Biochemist: The target is a GST C-terminal domain-containing protein from Ktedonobacteraceae, possibly just one domain of it: MIMNRDNPSDPLTAFNAIVDQFLRECCTLGEQYTIEDSLLFANFHAYWKHITADTSYPALLGQFRVALTQRKFHATGGKRPTWHGITLR

The starting antibody Fv, with heavy (H:) and light (L:) chains each numbered sequentially, is: VH: QVQLVQSGAEVKKPGASVKLSCKASGYTFTGVLMHWVRQAPGQSLEWLGWIYPEDGETQYSQKFQDRVTITRDTSARTSYMELSSLRSGDTAVYFCAREFSFAQQGFFAYWGKGTLVTVSS VL: DIQMTQSPDSLAVSLGERATINCKSSQSLSYYYDYTYFLAWYQQKPGQPPKVLIYWTSSRYSGVPDRFSASGSGTDFTLTISSLQAADVAVYYCHQSSPDTDTFGQGTKVEIK

Backbone model:
Amino acid sequence: MIMNRDNPSDPLTAFNAIVDQFLRECCTLGEQYTIEDSLLFANFHAYWKHITADTSYPALLGQFRVALTQRKFHATGGKRPTWHGITLR
Amino acid sequence: QVQLVQSGAEVKKPGASVKLSCKASGYTFTGVLMHWVRQAPGQSLEWLGWIYPEDGETQYSQKFQDRVTITRDTSARTSYMELSSLRSGDTAVYFCAREFSFAQQGFFAYWGKGTLVTVSS
Amino acid sequence: DIQMTQSPDSLAVSLGERATINCKSSQSLSYYYDYTYFLAWYQQKPGQPPKVLIYWTSSRYSGVPDRFSASGSGTDFTLTISSLQAADVAVYYCHQSSPDTDTFGQGTKVEIK
Repeated sequence: MIMNRDNPSDPLTAFNAIVDQFLRECCTLGEQYTIEDSLLFANFHAYWKHITADTSYPALLGQFRVALTQRKFHATGGKRPTWHGITLR
Repeated sequence: QVQLVQSGAEVKKPGASVKLSCKASGYTFTGVLMHWVRQAPGQSLEWLGWIYPEDGETQYSQKFQDRVTITRDTSARTSYMELSSLRSGDTAVYFCAREFSFAQQGFFAYWGKGTLVTVSS
Repeated sequence: DIQMTQSPDSLAVSLGERATINCKSSQSLSYYYDYTYFLAWYQQKPGQPPKVLIYWTSSRYSGVPDRFSASGSGTDFTLTISSLQAADVAVYYCHQSSPDTDTFGQGTKVEIK
């Protein structure tokens, strides 16, 4: 890809900006790290509720997984997957 | 392009077992969940279970867990579904179906054409 | 186990009119932290496998015409065909996907009146 959108009022642009903030403020990157999807998402969800004053977002779990995949993170496992290259601070 | 090619129709007697196959092409077989779903004539869809082909992890419907086994052969890019102790109520078309991707999951974007299994005495 | 109940079982609608199909789950599809499990809608014509129309409650799958829309939350979900066409005669299924199970509704047959 391609650059981020230049219009921060667009819902998708705002969502991705919050994902990037979460990754910067709450996560540690490194090839040796792993974390269960349920734990990573629970922390992102709490972050989301804090940042947006509890504004709902359709399919937040699925959108979060898409955002991580777009940023080249990899997960393994079935419906209880593990992310690689990332963990919580 | 994604293709799911299923094995041919089967006729079985009550008490027998059937093992159906679903050969996948056009994607990385190991990285996406494969589901099995059946449909009796004139009836709704019934989910049987899924397999994650990378490690063989499975989850089965509570209704079928004592009789269904889902497996895979990663070198053949094929999933198998075996149903044991067949009875006339197991007559149905059996589909394999694939989720769209790991990230965009929760729906079955690709389906095989189905395999008719007929159980009759 | 989560049960999915559709209504009506069958529906006859004049060409160009709105068709509305409801799907109700036996328990809330909201999961911890106020998000919804995955809810999808499928179209199935005789002799064919189902085709996905809607995923994640309201997202239209690629190639699906704009006349299909969907919404819902909690236990109540709706598929709408805003202007029924002959090609839309089919059986429609809702489907929930949770970590432990996948469940389909019993189907709704849509016919031309």

Structural biologist: All structures and outcomes here are computed predictions, untested by experiment.

Biochemist: The first trial pairs L:Ser97Lys with L:Pro99Ser in CDR-L3. What do those residues touch, and what happens?

Structural biologist: L:Ser97 hydrogen-bonds to the target's Lys79, while L:Pro99 only grazes Lys79 and Arg80. Computed binding goes down sharply, and no reliable pose emerges. A lysine facing Lys79 could be repelled, though losing the rigid proline may also matter.

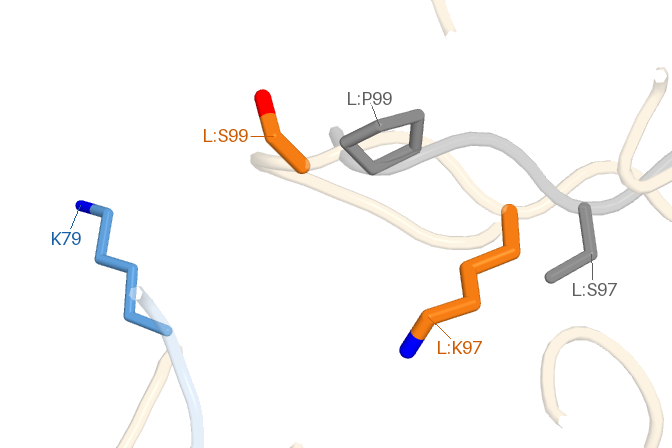
L:Ser97Lys and L:Pro99Ser near Lys79, with old side chains gray, new ones orange and target residues blue. Each close-up shows one of several predicted models, with close polar atoms joined by dashes; the text counts only contacts that most of the models share.

Biochemist: What about H:Tyr52Arg with L:Tyr33Gly?

Structural biologist: H:Tyr52, in CDR-H2, lies against the target's Gly77 and Gly78; L:Tyr33, in CDR-L1, has no stable contact. The pair is predicted to bind worse. The arginine packs on Gly77 and hydrogen-bonds to its backbone, but no longer covers Gly78, and H:Leu33 loses Lys79. A flat ring may suit this glycine stretch better, although either change could be responsible.

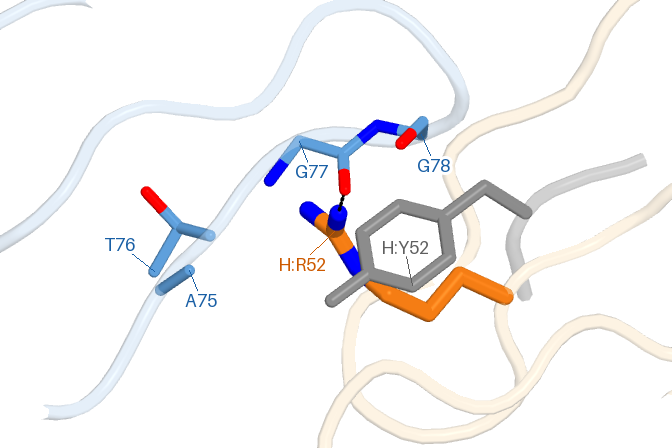
H:Tyr52Arg beside the target's Ala75, Thr76, Gly77 and Gly78.

Biochemist: And H:Leu33Val together with L:Phe38Gln?

Structural biologist: H:Leu33, in CDR-H1, packs against Gly78 and Lys79 in a target loop, and L:Phe38, in CDR-L1, against Gly62 in a helix. This is predicted to be beneficial, and it becomes the parent, the design that subsequent changes build on. Valine keeps leucine's contacts, while the glutamine has no steady partner. Lys79 gains a salt bridge to H:Glu99 and packing from H:Gln105 and L:Pro99, though H:Gln105 gives up its hydrogen bond to Arg65. Perhaps the smaller side chains let Lys79 settle between the chains.

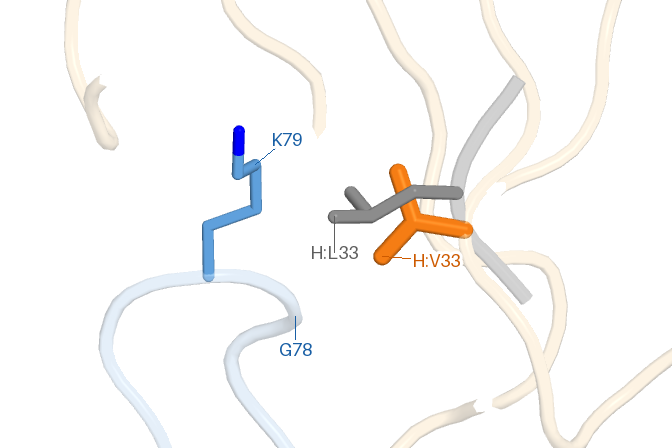
H:Leu33Val next to the target's Gly78 and Lys79.

Biochemist: Suppose we combine H:Phe107Ser and L:Gln38Phe.

Structural biologist: Neither H:Phe107, in CDR-H3, nor L:Gln38 holds a steady contact with the target. The combination is predicted to be neutral, so the parent stays. The serine makes no lasting contact, and L:Phe38 meets the target's Leu61. The pose shifts, bringing L:Trp56 onto Gly62 while CDR-H2 loses contacts with Thr76 and Gly77. Gains and losses may cancel.

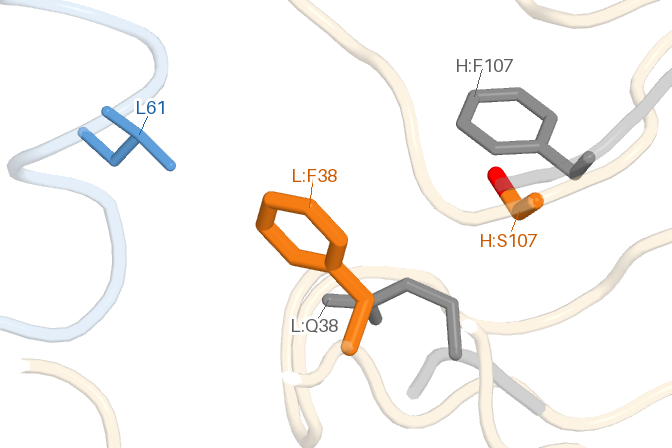
L:Gln38Phe and H:Phe107Ser, shown with the target's Leu61.

Biochemist: How does L:Gln38Phe do alongside L:Tyr33Phe?

Structural biologist: Both CDR-L1 positions lack a stable target contact in the parent. Computed binding is about level, and neither change is kept. L:Phe33 reaches the target's Ala42 and L:Phe38 reaches Leu61, but the pose moves again and CDR-H2 loses contacts along Thr76 to Gly78. Packing on the helices seems to come at the loop's expense.

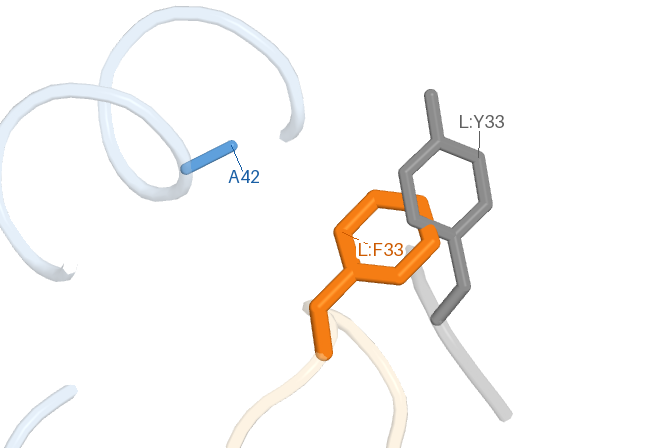
L:Tyr33Phe with the target's Ala42.

Biochemist: What happens with H:Asp55Gly and L:Asp100Ala?

Structural biologist: H:Asp55, in CDR-H2, packs on the target's Thr76 and hydrogen-bonds to the Gly77 backbone. L:Asp100, in CDR-L3, forms a salt bridge with Arg80. Replacing them is expected to hurt. The glycine loses those contacts and the alanine just brushes Arg80, although H:Glu57 picks up a bond to Gly77. Both carboxylates plausibly suit this basic loop, but the trial cannot separate their contributions.

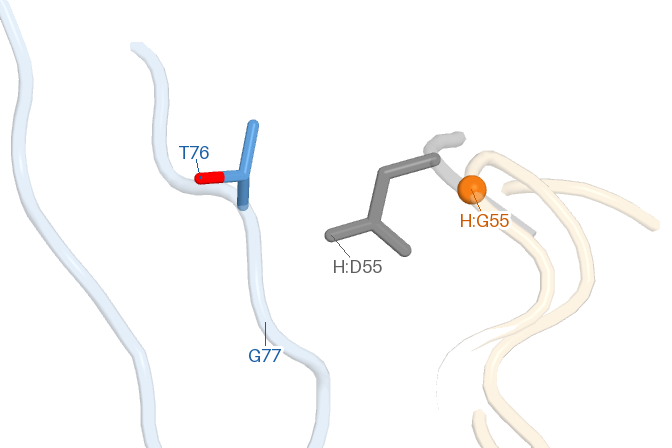
H:Asp55Gly near the target's Thr76 and Gly77.

Biochemist: Take L:Pro99Tyr by itself.

Structural biologist: In the parent, this proline rests against the target's Lys79 and Arg80. The change is predicted to be deleterious. Tyrosine makes a backbone hydrogen bond to Lys79, but that lysine loses its salt bridge with H:Glu99 and its bond to the L:Ser98 backbone. Proline probably holds CDR-L3 in a shape that accommodates the lysine.

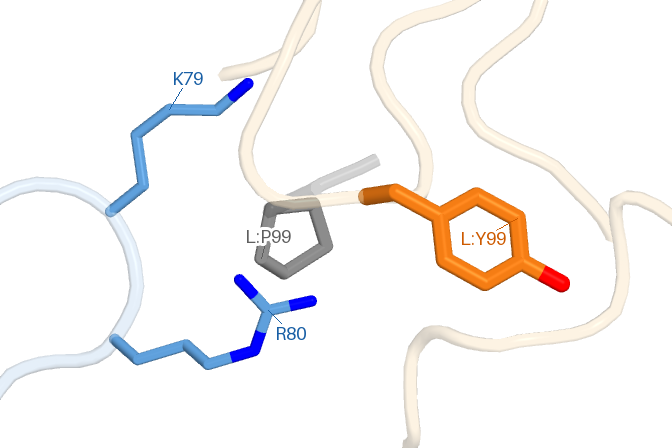
L:Pro99Tyr beside the target's Lys79 and Arg80.

Biochemist: How about H:Val33Gln plus H:Gln105Trp?

Structural biologist: H:Val33 touches the target's Gly78 and Lys79, and H:Gln105, in CDR-H3, also packs on Lys79. The pair is predicted to be severely damaging, leaving no trustworthy pose. Both replacements are larger, so crowding around the lysine is a reasonable guess, without singling out either one.

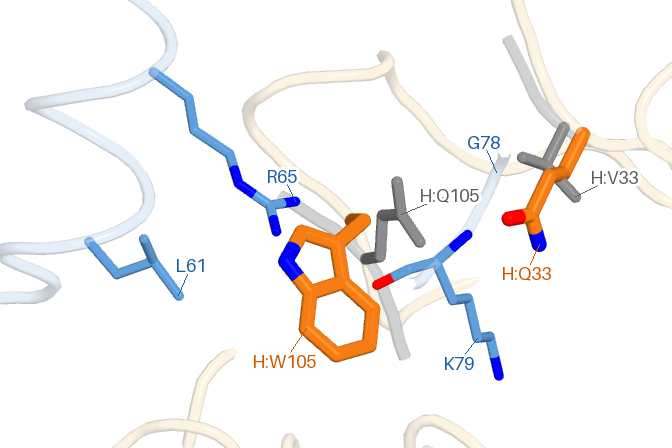
H:Val33Gln and H:Gln105Trp with the target's Leu61, Arg65, Gly78 and Lys79.

Biochemist: What does H:Asp55His do alone?

Structural biologist: It replaces the aspartate that contacts the target's Thr76 and the Gly77 backbone. Computed binding goes down. Histidine finds no steady partner, and the pose shifts toward contacts with Gly62 and Val66, while H:Trp50 leaves Gly78 and H:Glu57 leaves Gly77. Since glycine also loses contact here, I infer that the short carboxylate helps anchor CDR-H2.

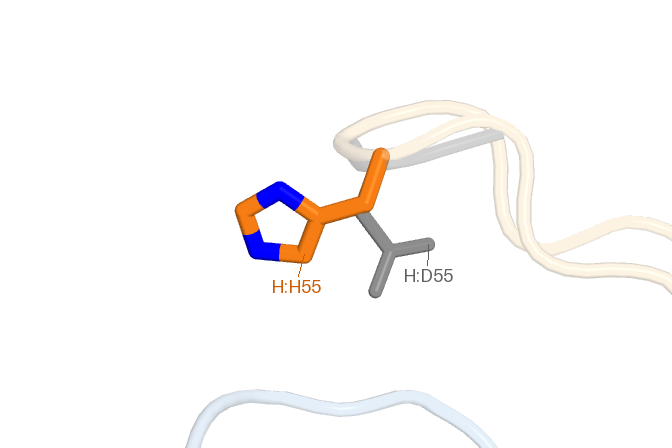
H:Asp55His, with the old binder laid onto the new pose and no target residue near enough to draw.

Biochemist: And L:Tyr33Phe with L:Tyr35Gly?

Structural biologist: Neither CDR-L1 tyrosine touches the target consistently. This design is predicted to bind better and becomes the parent. L:Phe33 now packs against the target's Phe41, His45 and Leu61, a largely nonpolar helical patch suited to a phenyl ring, while the glycine has no steady contact. L:Tyr33Phe gave no net gain with L:Gln38Phe, so context seems to matter. Glycine may give the loop room or flexibility to place the ring.

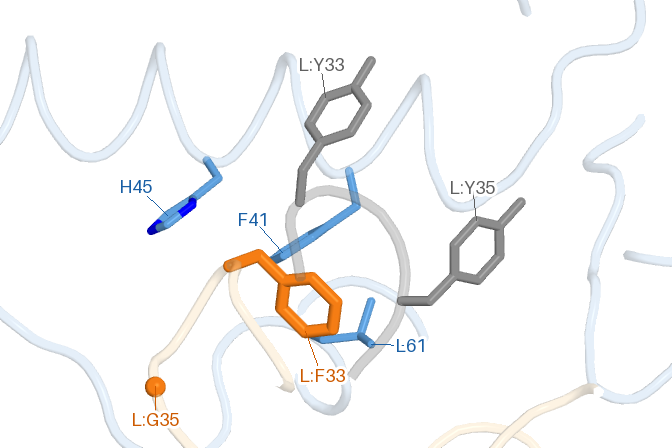
L:Tyr33Phe and L:Tyr35Gly with the target's Phe41, His45 and Leu61, the old binder laid onto the new pose.

Biochemist: From that parent, what about H:Asp55His and H:Glu57Pro?

Structural biologist: H:Asp55 hydrogen-bonds to the target's Gly77 backbone, and H:Glu57 packs on the same glycine. Computed binding drops steeply, and the complex has no dependable pose. The histidine was already unfavorable alone. Proline removes another negative charge and may distort CDR-H2, compounding the problem.

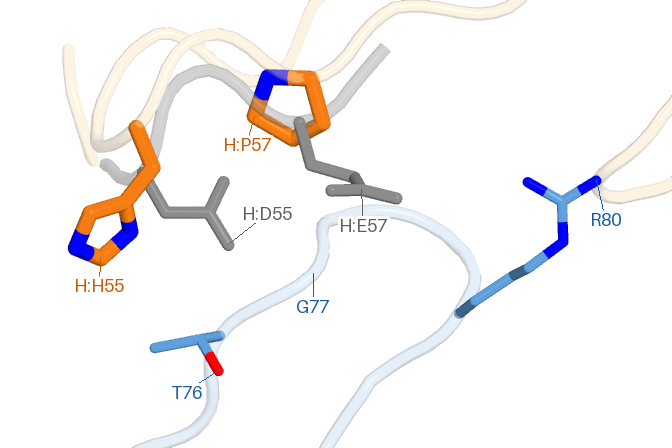
H:Asp55His and H:Glu57Pro near the target's Thr76, Gly77 and Arg80.

Biochemist: What is the effect of H:Glu99Gln?

Structural biologist: This CDR-H3 glutamate forms a salt bridge with the target's Lys79. The change is predicted to be highly deleterious, with no credible pose. Glutamine is nearly the same size and can still hydrogen-bond, so the negative charge is probably what counts.

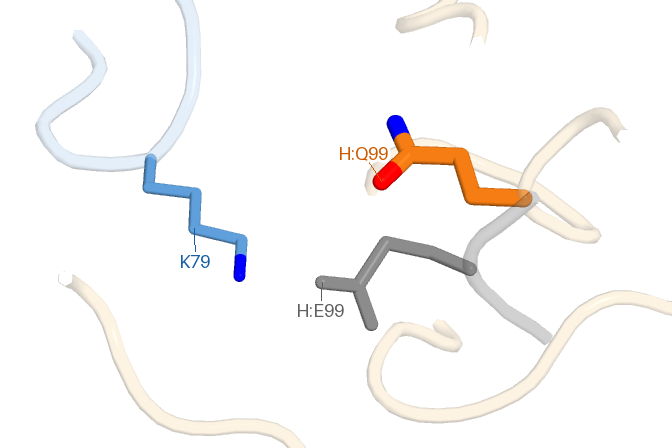
H:Glu99Gln with the target's Lys79.

Biochemist: And H:Phe102Tyr?

Structural biologist: That CDR-H3 ring packs against the target's Ala75, Pro81 and Trp83. The variant is predicted to bind much worse. Tyrosine keeps Ala75 and Pro81 and hydrogen-bonds to the Gly77 backbone, but loses Trp83. Meanwhile H:Asp55 loses its own bond to Gly77, and neighboring CDR-H2 contacts rearrange. The hydroxyl appears to pull the ring from its nonpolar seat and disturb the grip on the loop.

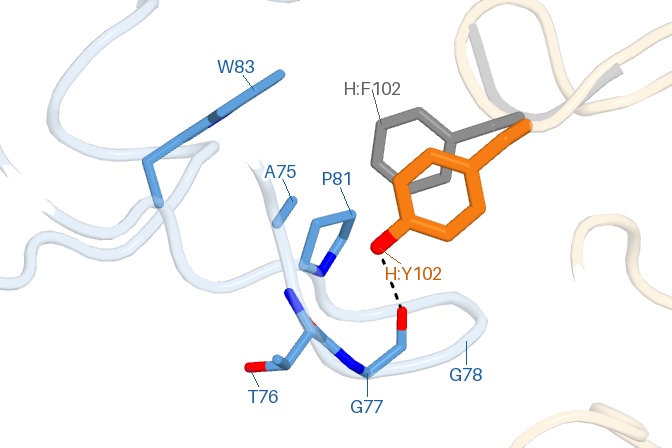
H:Phe102Tyr among the target's Ala75, Gly77, Pro81 and Trp83.

Biochemist: How does H:Glu57Asp fare with L:Pro99Tyr?

Structural biologist: H:Glu57 lies on the target's Gly77, and L:Pro99 on Lys79 and Arg80. Together the changes are expected to hurt badly. The shorter aspartate hardly reaches Gly77. Tyrosine again bonds to Lys79 through its backbone, and again the H:Glu99 salt bridge disappears; H:Gln59 also loses its hydrogen bond to Arg80. The aspartate may add to the tyrosine's harm, but the parent differs from the earlier trial's.

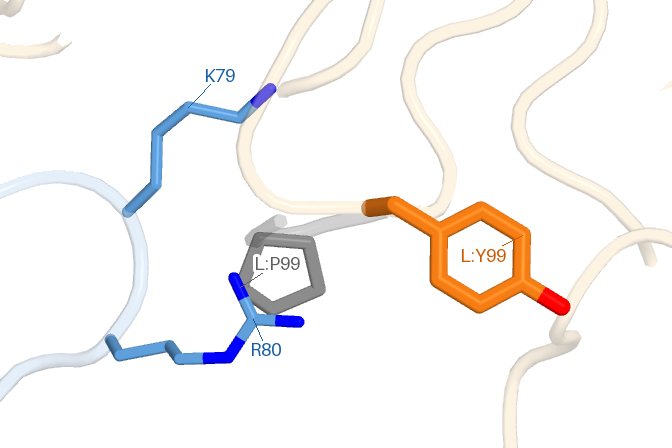
L:Pro99Tyr with the target's Lys79 and Arg80.

Biochemist: Consider L:Tyr31Glu with L:Ser98Gly.

Structural biologist: L:Tyr31, in CDR-L1, has no persistent contact, and L:Ser98, in CDR-L3, hydrogen-bonds to the target's Lys79 through its backbone. The pair is predicted to be damaging. Glycine keeps that bond and the glutamate finds no stable partner, so the contacts do not explain the decline.

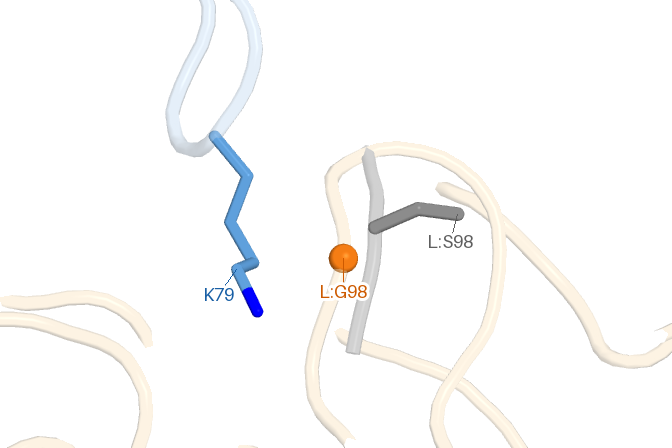
L:Ser98Gly near the target's Lys79.

Biochemist: What about L:Thr36Phe?

Structural biologist: This CDR-L1 threonine makes no regular contact with the target. Computed binding goes up, and the change joins the parent. Phenylalanine packs on the target's Pro58, a good partner for an aromatic ring. L:Tyr32 gains packing and a hydrogen bond with Asp37, and the H:Ala103 backbone bonds to Arg65, although H:Gln105 leaves Lys79. The larger side chain likely bridges a gap and steadies CDR-L1 against the helices.

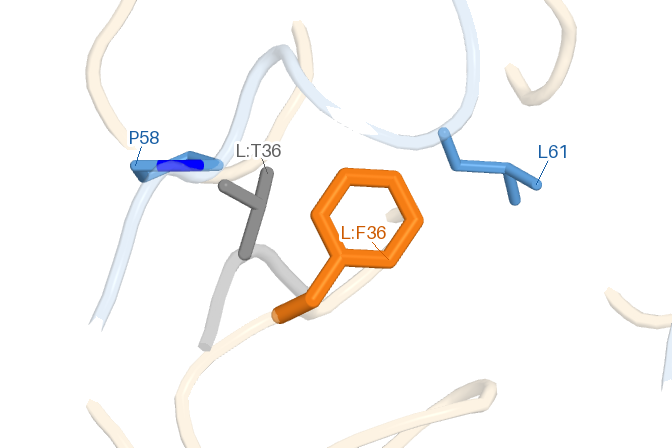
L:Thr36Phe with the target's Pro58 and Leu61.

Biochemist: And H:Val33Leu with L:Gln38Phe, which restores the starting residues there?

Structural biologist: H:Val33 sits against the target's Gly78 and Lys79, while L:Gln38 has no steady partner. Computed binding goes down a long way. Leucine keeps valine's contacts and phenylalanine touches Leu61, but CDR-H2 rearranges: H:Trp50 loses Gly78, H:Tyr52 trades Thr76 for Gly77, and H:Asp55 loses its bond to Gly77. Because L:Gln38Phe appeared in two neutral pairs, I suspect leucine's bulk, but no trial isolates it.

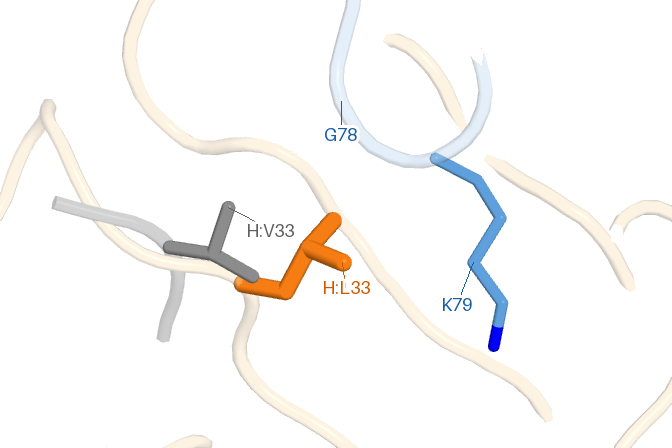
H:Val33Leu beside the target's Gly78 and Lys79.

Biochemist: Which design comes out best overall?

Structural biologist: The one carrying H:Leu33Val, L:Tyr33Phe, L:Tyr35Gly, L:Thr36Phe and L:Phe38Gln. It is predicted to bind far better than the start, with moderate confidence in the modelled interface. Its sequence is: VH: QVQLVQSGAEVKKPGASVKLSCKASGYTFTGVVMHWVRQAPGQSLEWLGWIYPEDGETQYSQKFQDRVTITRDTSARTSYMELSSLRSGDTAVYFCAREFSFAQQGFFAYWGKGTLVTVSS VL: DIQMTQSPDSLAVSLGERATINCKSSQSLSYYFDGFYQLAWYQQKPGQPPKVLIYWTSSRYSGVPDRFSASGSGTDFTLTISSLQAADVAVYYCHQSSPDTDTFGQGTKVEIK

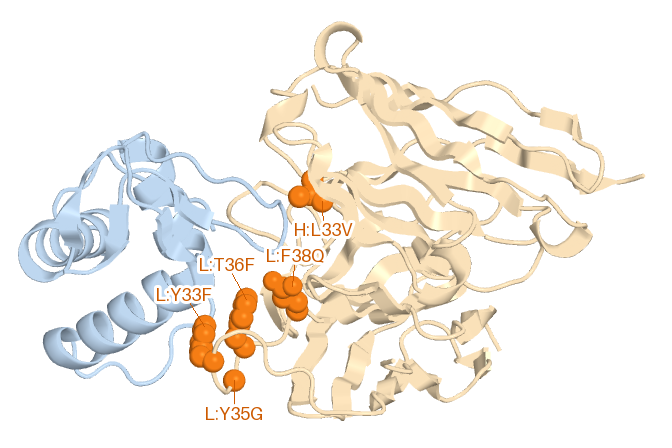
The whole final complex, with the target pale blue, the binder pale orange and side chains that differ from the start as orange spheres.

Biochemist: So what does this target want from a binder?

Structural biologist: The predictions favor a close, acidic fit around its loop from Thr76 to Arg80. Lys79 takes salt bridges from H:Glu99 and L:Asp102 and hydrogen bonds from L:Ser97 and the L:Ser98 backbone, with compact H:Val33 and rigid L:Pro99 alongside. Arg80 pairs with L:Asp100 and H:Gln59. The exposed glycines suit the flat rings of H:Trp50 and H:Tyr52, with H:Asp55 bonding to Gly77 and H:Glu57 lying against it.

They also favor nonpolar rings nearby: H:Phe102 on the target's Ala75, Pro81 and Trp83, L:Phe33 on Phe41 and His45, and L:Phe36 on Pro58. L:Tyr32 adds hydrogen bonds to Asp37 and Arg65.

They disfavor neutralizing H:Glu99, adding a hydroxyl to H:Phe102, and replacing H:Asp55 or L:Pro99. Paired changes also caution against bulk or positive charge near the target's Lys79. Extra contact with the helices is predicted to pay off when the hold on that loop is preserved.